# Shaping a minibinder for a peptidase inhibitor family I36 protein

A tryptophan, its broad indole ring projecting from a β-strand, was the most distinctive residue of the site studied here. It belonged to the target, a peptidase inhibitor family I36 protein from Actinomycetes, whose partner was a 71-residue minibinder with three helices.

Target sequence: MRKVKMMRTAAALALAVGTMTAVTATQAQAAEAAASHGCPSGYVCAYPGAGWNGDRPSHKWYTYGAHNLSNMVGTYRLYNNQTGGATVRTCTGYNGTGCQGYLPAGWYIDKDMTPINSITLQP

Starting binder: QEALAAALAQKGMSVKEGVNKDGEPTDEAMVIYMKYMLKKDPSLATEAYLTNLRRVEREVEREALAKQQQQ

Predicted complex (target, then binder):
């Protein structure tokens, strides 16, 4: 499900100029309708502070597995907009070690990310 | 978030009992939630999802055993 990178590169193709503008506009609208608080469907997003930062996440992650963090100090809103019941964990170590908790799809929390050095995305 | 409340209610558990101080489901609540979601949407029964459910179940078992041995 998440391993298909073609879905993320489709924008360039749909954006390929000269294509039917009506079709391109429809595809762009559908993609935006799938986004929530600026977090595209299938992504986990983080926002500085305890809010949505004007619907502009500072970080986005898509691929399953561990993602190392850097310079994420203080409170972030962590929003799991993944599909298929996928979860995200926060981990005090790098490379997905020392993980705690699970954030279900569709959930968000406001969490002090200072001690967190990686996150993991898993189905 | 309403799905977690519904799942927990079927087990006689409040949302407050089912989340940690950060607002994330406890491991036990997570098992309850994942099983509830499988009933609502059988297409979630992928190998990856079920593997993760078993992992969380083992975490719950380890936690229970650790408490037992500390007594």
């Amino acid at each position: 499900m998440r391993k298909v990178k073609m879905m993320r590169t489709a924008a360039a193709l749909a954006l390929a100029v000269g294509t039917m503008t009506a079709v391109t506009a429809t595809q762009a609208q559908a993609a935006e309708a799938a986004a929530s608080h600026g977090c595209p469907s299938g992504y986990v997003c983080a926002y500085p502070g305890a809010g949505w930062n004007g619907d502009r996440p500072s970080h986005k992650w898509y691929t399953y597995g561990a993602h190392n963090l850097s310079n994420m100090v203080g409170t972030y809103r962590l929003y799991n907009n993944q599909t298929g019941g996928a979860t995200v964990r926060t981990c005090t170590g790098y490379n997905g070690t020392g993980c705690q908790g699970y954030l279900p799809a569709g959930w968000y929390i406001d969490k002090d990310m200072t001690p967190i050095n990686s996150i993991t995305l898993q189905p | 978030q309403e799905a977690l409340a519904a799942a927990l209610a079927q087990k006689g558990m409040s949302v407050k009992e089912g989340v940690n101080k950060d607002g994330e489901p406890t491991d036990e609540a997570m098992v309850i939630y994942m099983k509830y979601m499988l009933k609502k949407d059988p297409s979630l029964a992928t190998e990856a999802y079920l593997t993760n459910l078993r992992r969380v179940e083992r975490e719950v078992e380890r936690e229970a055993l650790a408490k037992q041995q500390q007594q």

In the starting model, that tryptophan, Trp107, met binder residues Gln1, Leu4 and Pro25. Asp22 and Glu24, in the loop after the binder's first helix, formed salt bridges with target Lys111. Helix 2 covered target Tyr102 and Pro104, while helix 3 reached the target's C-terminal Gln122 and Pro123.

Every structure, and every verdict on whether a change strengthened, weakened or maintained binding, was computed rather than measured. Each step began from the running best, initially the starting binder, and was compared with it.

## Step 1: E24Y + A48G

Binder Glu24 lay against target Ile109 and paired with Lys111, while Ala48, in the binder's third helix, rested on target Pro123. Together, the changes were expected to enhance affinity, and both entered the running best.

The new Tyr24 hydrogen-bonded to target Thr90 and nestled among Gln100, Gly101, Tyr102, Leu103, Ile109 and Lys111. Binder Asp22 gained contact with target Gln100 and a backbone hydrogen bond with Lys111, whereas the new Gly48 only grazed the proline. A ring with a polar tip plausibly suited this partly hydrophobic patch, although the two changes shared the credit.

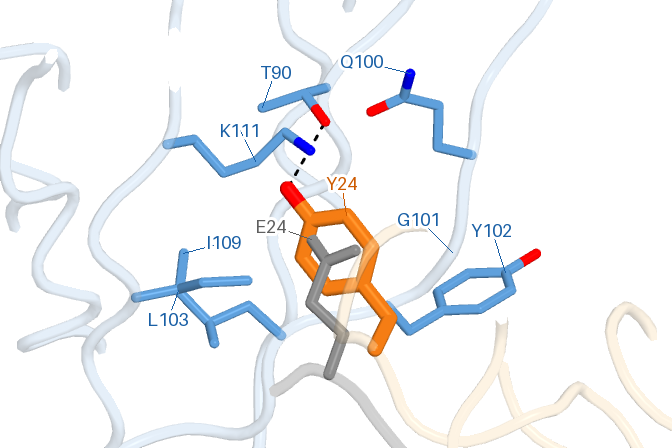
E24Y, with the old side chain in gray, the new one in orange, and target residues including Thr90, Leu103, Ile109 and Lys111 in blue. In every panel, a dashed line is a polar contact in that particular model; the text goes by what most predictions agree on, which may be fewer bonds.

## Step 2: E59D

Glu59, in binder helix 3, made only glancing contact with target Tyr102. Shortening it to aspartate was expected to reduce affinity, so the glutamate stayed.

Asp59 brushed target Arg89 and Tyr102, and binder Arg55 came close to the like-charged Arg89. Binder Asp22 also lost its contacts with target Gln100 and Lys111. Repulsion and a looser loop may explain why so conservative a change mattered.

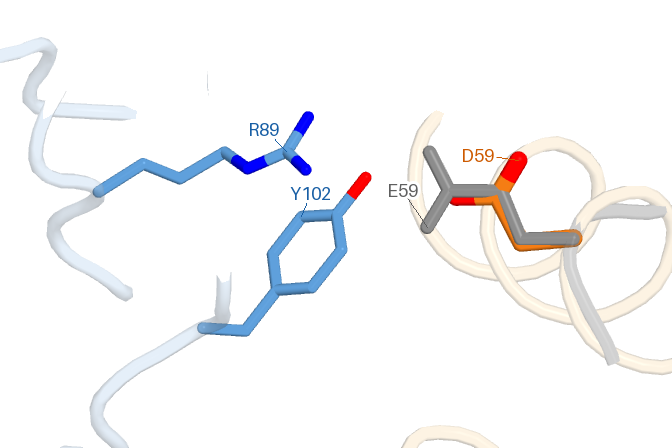
E59D beside target Arg89 and Tyr102, with the old binder superimposed on the new pose.

## Step 3: Y33A

From helix 2, binder Tyr33 leaned on target Pro104 and Trp107. Alanine here was expected to reduce affinity greatly and was discarded.

The variant could not be placed reliably on the target. Aromatic rings fit well against proline and tryptophan, and a methyl group probably could not replace that surface.

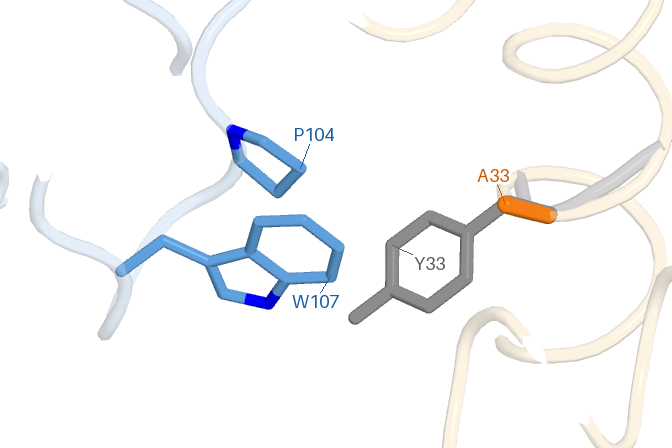
Y33A overlaid on the earlier pose, next to target Pro104 and Trp107.

## Step 4: Y49A

Binder Tyr49, in helix 3, lay over target Gly85. A large drop in predicted affinity followed its replacement by alanine, and the running best kept the tyrosine.

Again, no trustworthy arrangement of the complex emerged. Glycine leaves the backbone accessible to a flat ring, so this modest-looking contact may have been an important support.

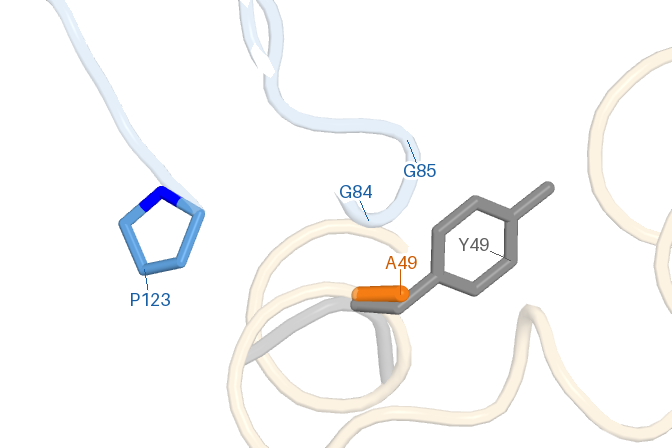
Y49A overlaid on the earlier pose, near target Gly84, Gly85 and Pro123.

## Step 5: D22L + Y24E

Binder Asp22 touched target Gln100 and shared a backbone hydrogen bond with Lys111, while binder Tyr24 filled the patch around target Thr90 and Ile109. The pair of changes was expected to reduce affinity sharply and was dropped.

The binding geometry became too uncertain to read. Losing the ring was a plausible cause, but exchanging a loop aspartate for a hydrophobic leucine could also have contributed.

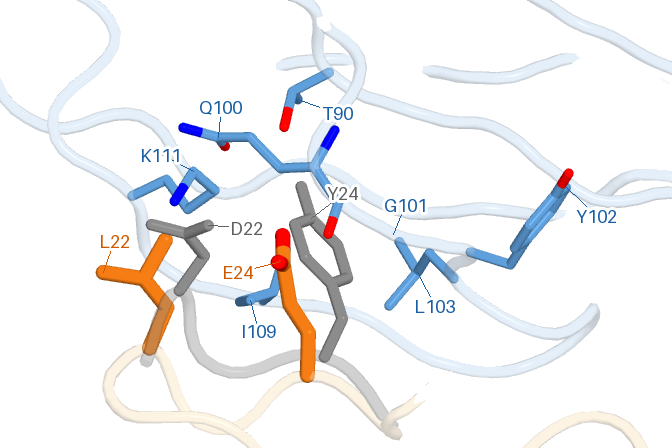
D22L + Y24E overlaid on the earlier pose, with target residues including Thr90, Gln100, Ile109 and Lys111.

## Step 6: N52T

In the running best, Asn52 of binder helix 3 merely skimmed target Thr87, Tyr102, Gln122 and Pro123. Threonine was expected to enhance affinity greatly, and it was carried forward.

Thr52 pressed against target Tyr102 and hydrogen-bonded to the backbone of Pro123. With a methyl and a hydroxyl on one short branch, threonine seemed well matched to a spot bordered by an aromatic ring and polar backbone.

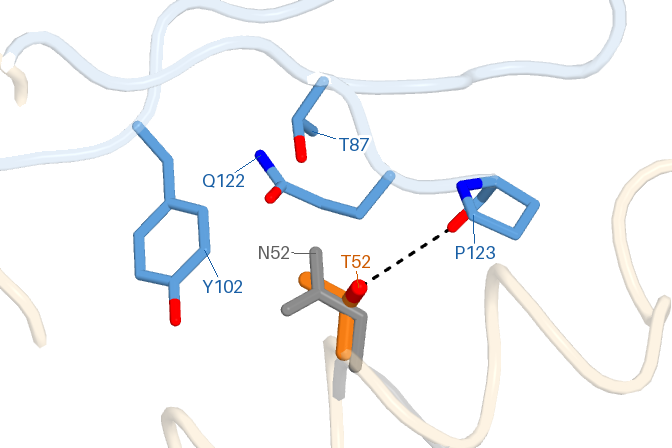
N52T among target Thr87, Tyr102, Gln122 and Pro123, with the old binder superimposed on the new pose.

## Step 7: G48A

Binder Gly48 scarcely reached target Pro123. Restoring the original alanine was expected to reduce affinity substantially, so glycine remained.

The added methyl met the proline, but the binder moved. Its Val19 left target Gln27, and its Asp22 parted from target Gln100 and Lys111. Although alanine usually stabilizes a helix better than glycine does, the absence of a side chain here may have let the whole binder sit more favorably.

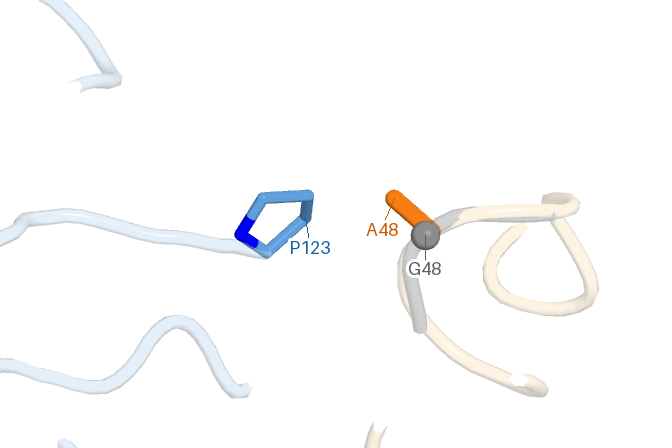
G48A beside target Pro123, with the old binder superimposed on the new pose.

## Step 8: A9G

Ala9, in binder helix 1, had no lasting contact with the target. With glycine, predicted affinity was essentially unchanged, and the running best kept alanine.

Gly9 did not engage the target either, suggesting that this methyl group mattered little to the interface.

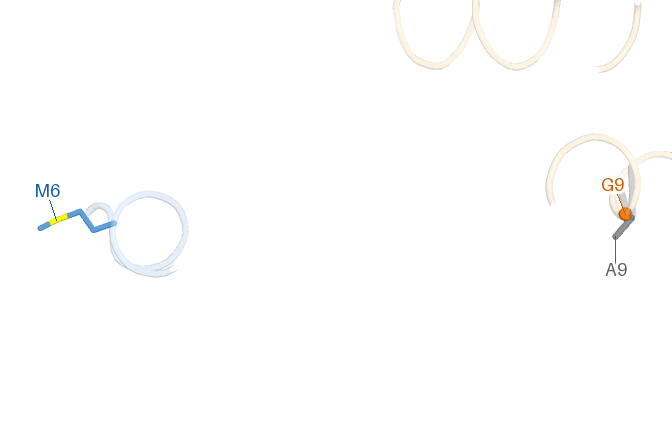
A9G, shown with target Met6.

## Step 9: P25V

Pro25, in the binder loop, lightly touched target Ala28, Tyr102, Pro104 and Trp107. Valine was expected to reduce affinity by a wide margin and was not adopted.

Val25 settled on target Pro104 and Trp107 in an altered pose. However, binder Gly23 lost its backbone hydrogen bond with target Ala28, and binder Val19 and Tyr24 left target Gln27 and Tyr102, respectively. Proline's rigid ring had probably helped to position its neighbors.

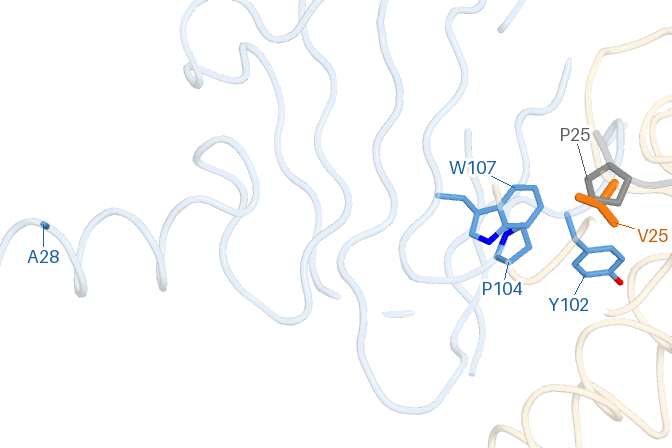
P25V among target Ala28, Tyr102, Pro104 and Trp107.

## Step 10: G23Y

The backbone of binder Gly23 was hydrogen-bonded to that of target Ala28. Placing tyrosine at this loop position was expected to reduce affinity severely, leaving the running best as it was.

Tyr23 only grazed target Ile109. The binder shifted, and its Leu4, Val19 and Asp22 lost their respective contacts with target Trp107, Gln27 and Gln100. The close approach of the two backbones may have depended on glycine's small size or conformational freedom.

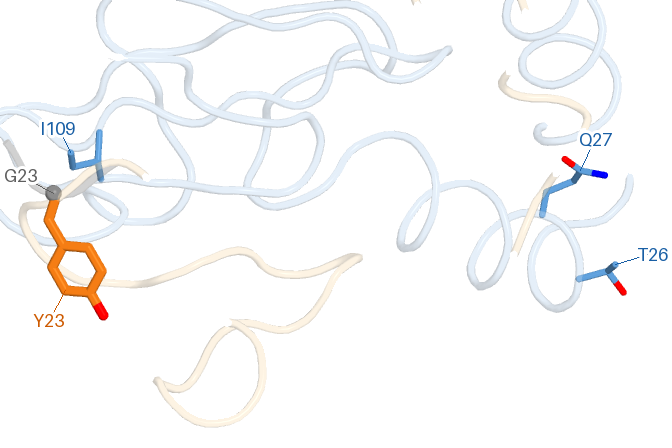
G23Y near target Thr26, Gln27 and Ile109.

## Step 11: L4Q + A5R

In binder helix 1, Leu4 rested on target Trp107, while neighboring Ala5 had no regular partner on the target. This combination was expected to reduce affinity greatly, and neither change was kept.

Gln4 stayed against the tryptophan and hydrogen-bonded to the backbone of target Gly106, while the new arginine made no stable contact. In the shifted complex, binder Val19 and Pro25 gathered on target Trp107, but loop contacts with target Gln27, Gln100 and Lys111 were lost. Those losses may have outweighed the gains, though neither change could be blamed alone.

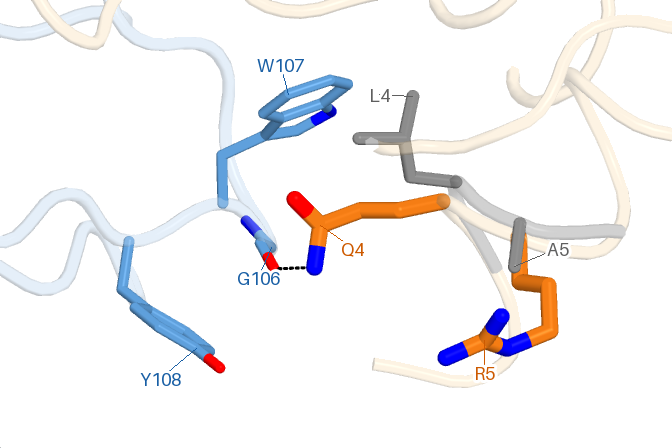
L4Q + A5R near target Gly106, Trp107 and Tyr108, with the old binder superimposed on the new pose.

## Step 12: V19S

Val19, in the binder loop, sat against target Gln27. Predicted affinity fell steeply with serine, so valine was retained.

Ser19 found no consistent partner. Hydrogen bonds also disappeared between binder Gly23 and target Ala28, and between binder Tyr33 and target Trp107. Valine's branched nonpolar surface may have held this target loop in place in a way that small, polar serine could not.

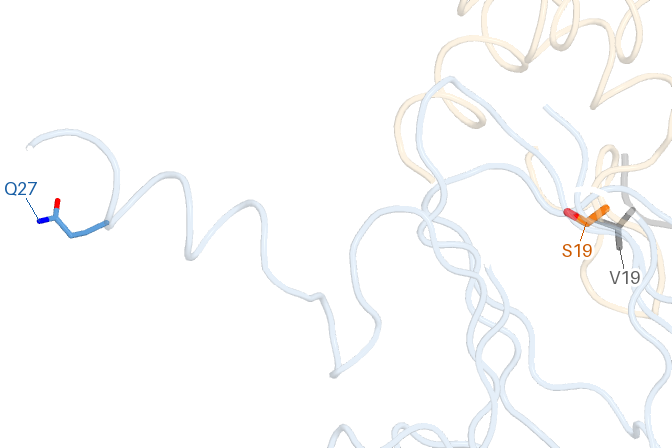
V19S beside target Gln27.

## Step 13: Y24H + G48V

Binder Tyr24 occupied its patch, hydrogen-bonded to target Thr90, and binder Gly48 lay just within reach of target Pro123. Histidine and valine together were expected to reduce affinity drastically and were set aside.

There was no dependable pose to inspect. Histidine might have filled the patch less well, and valine added bulk where even alanine had been unfavorable, but their effects could not be separated.

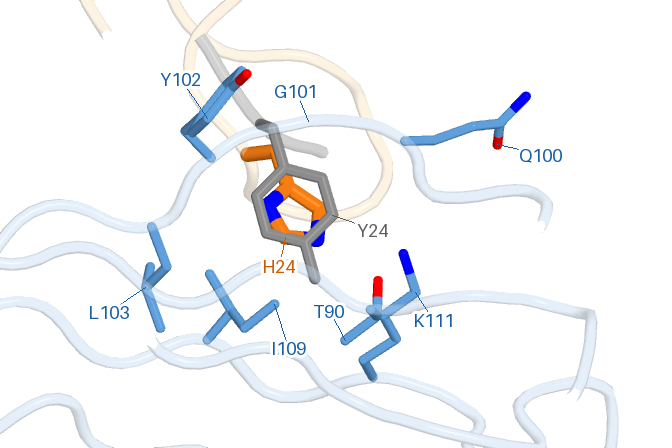
Y24H with target residues including Thr90, Tyr102, Leu103 and Ile109.

## Step 14: Y24M + T52M

Both binder residues combined packing with a hydrogen bond: Tyr24 bonded to target Thr90, and Thr52 to the backbone of target Pro123. The two methionines were expected to reduce affinity strongly, and the running best stood.

Met24 still touched target Gly101, Tyr102, Leu103 and Ile109, while binder Met52 met target Tyr102 and Gln122, but both hydrogen bonds were gone. As the binder moved, its Asp22 traded the backbone bond with target Lys111 for a salt bridge. Flexible hydrophobic chains apparently could not stand in for this pair of hydroxyl-bearing residues.

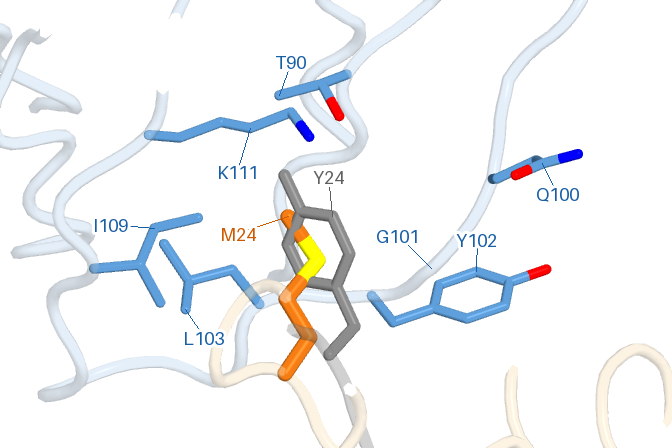
Y24M with target residues including Thr90, Gly101, Tyr102, Leu103 and Ile109.

## Step 15: L4E

Binder Leu4 still lay against target Trp107. Glutamate in its place was expected to enhance affinity, and this variant became the running best.

The pose shifted, and Glu4 made no persistent target contact, so the contacts did not explain the gain. The result did suggest that leucine was dispensable here, and that its removal alone had not caused the decline in step 11.

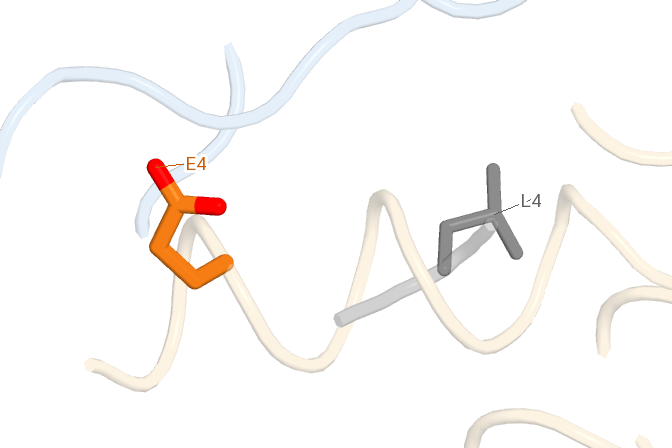
L4E, with the old binder superimposed on the new pose and no target residue near enough to draw.

## Step 16: E63K

Glu63, in binder helix 3, had no sustained contact with the target. Reversing its charge was expected to leave affinity about the same, and the change was not kept.

Although the pose moved, Lys63 also remained unengaged, which probably explained why either charge was tolerated.

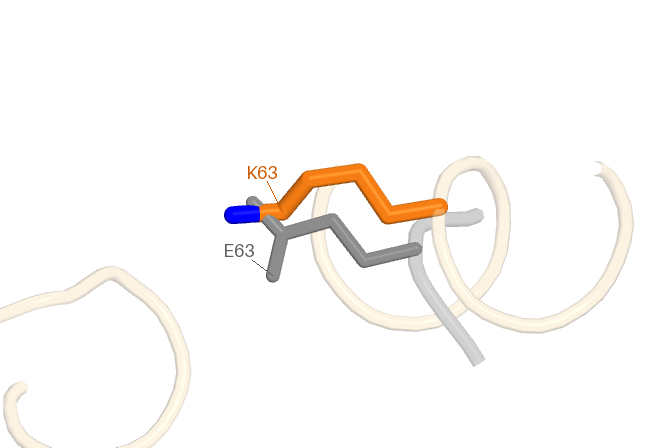
E63K, with no target residue near enough to draw.

## The resulting design

The overall best design came from step 15 and carried L4E + E24Y + A48G + N52T. Its predicted affinity was far higher than that of the starting binder, and its interface was modelled with confidence.

Final binder: QEAEAAALAQKGMSVKEGVNKDGYPTDEAMVIYMKYMLKKDPSLATEGYLTTLRRVEREVEREALAKQQQQ

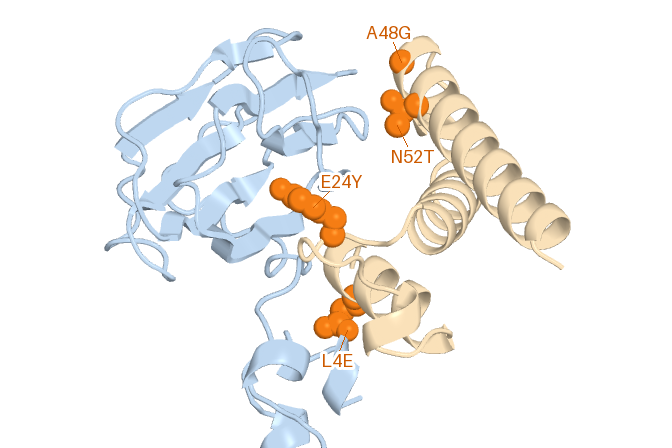
The whole final complex, with the target in pale blue, the binder in pale orange, and side chains that differ from the start as orange spheres.

## What this target wants from a binder

The predictions favored a precisely shaped binder loop centered on Tyr24, with its ring against target Leu103 and Ile109 and a hydrogen bond to Thr90. Around it they preferred nonpolar Val19 for target Gln27, glycine at position 23 for backbone pairing with target Ala28, and rigid proline at position 25. Binder Asn20 and Asp22 added hydrogen bonds with target Gln100 and Lys111, respectively, though neither was changed alone.

On the binder's helices, the models favored large aromatic side chains at positions 33 and 49, facing target Pro104 and Trp107 in the first case and Gly85 in the second. They also preferred glycine at 48 and compact threonine at 52, beside target Tyr102. Binder Met30 and Val56 touched that same ring but were never varied. Glutamate fared better than leucine at position 4 and better than aspartate at 59, while positions 9 and 63 tolerated the changes tried.

The predictions argued against trimming the interface tyrosines, adding side chains at 23 or 48, and bringing positive charge near target Arg89. They also repeatedly disfavored variants that gained a local contact while pulling the binder loop away from its partners.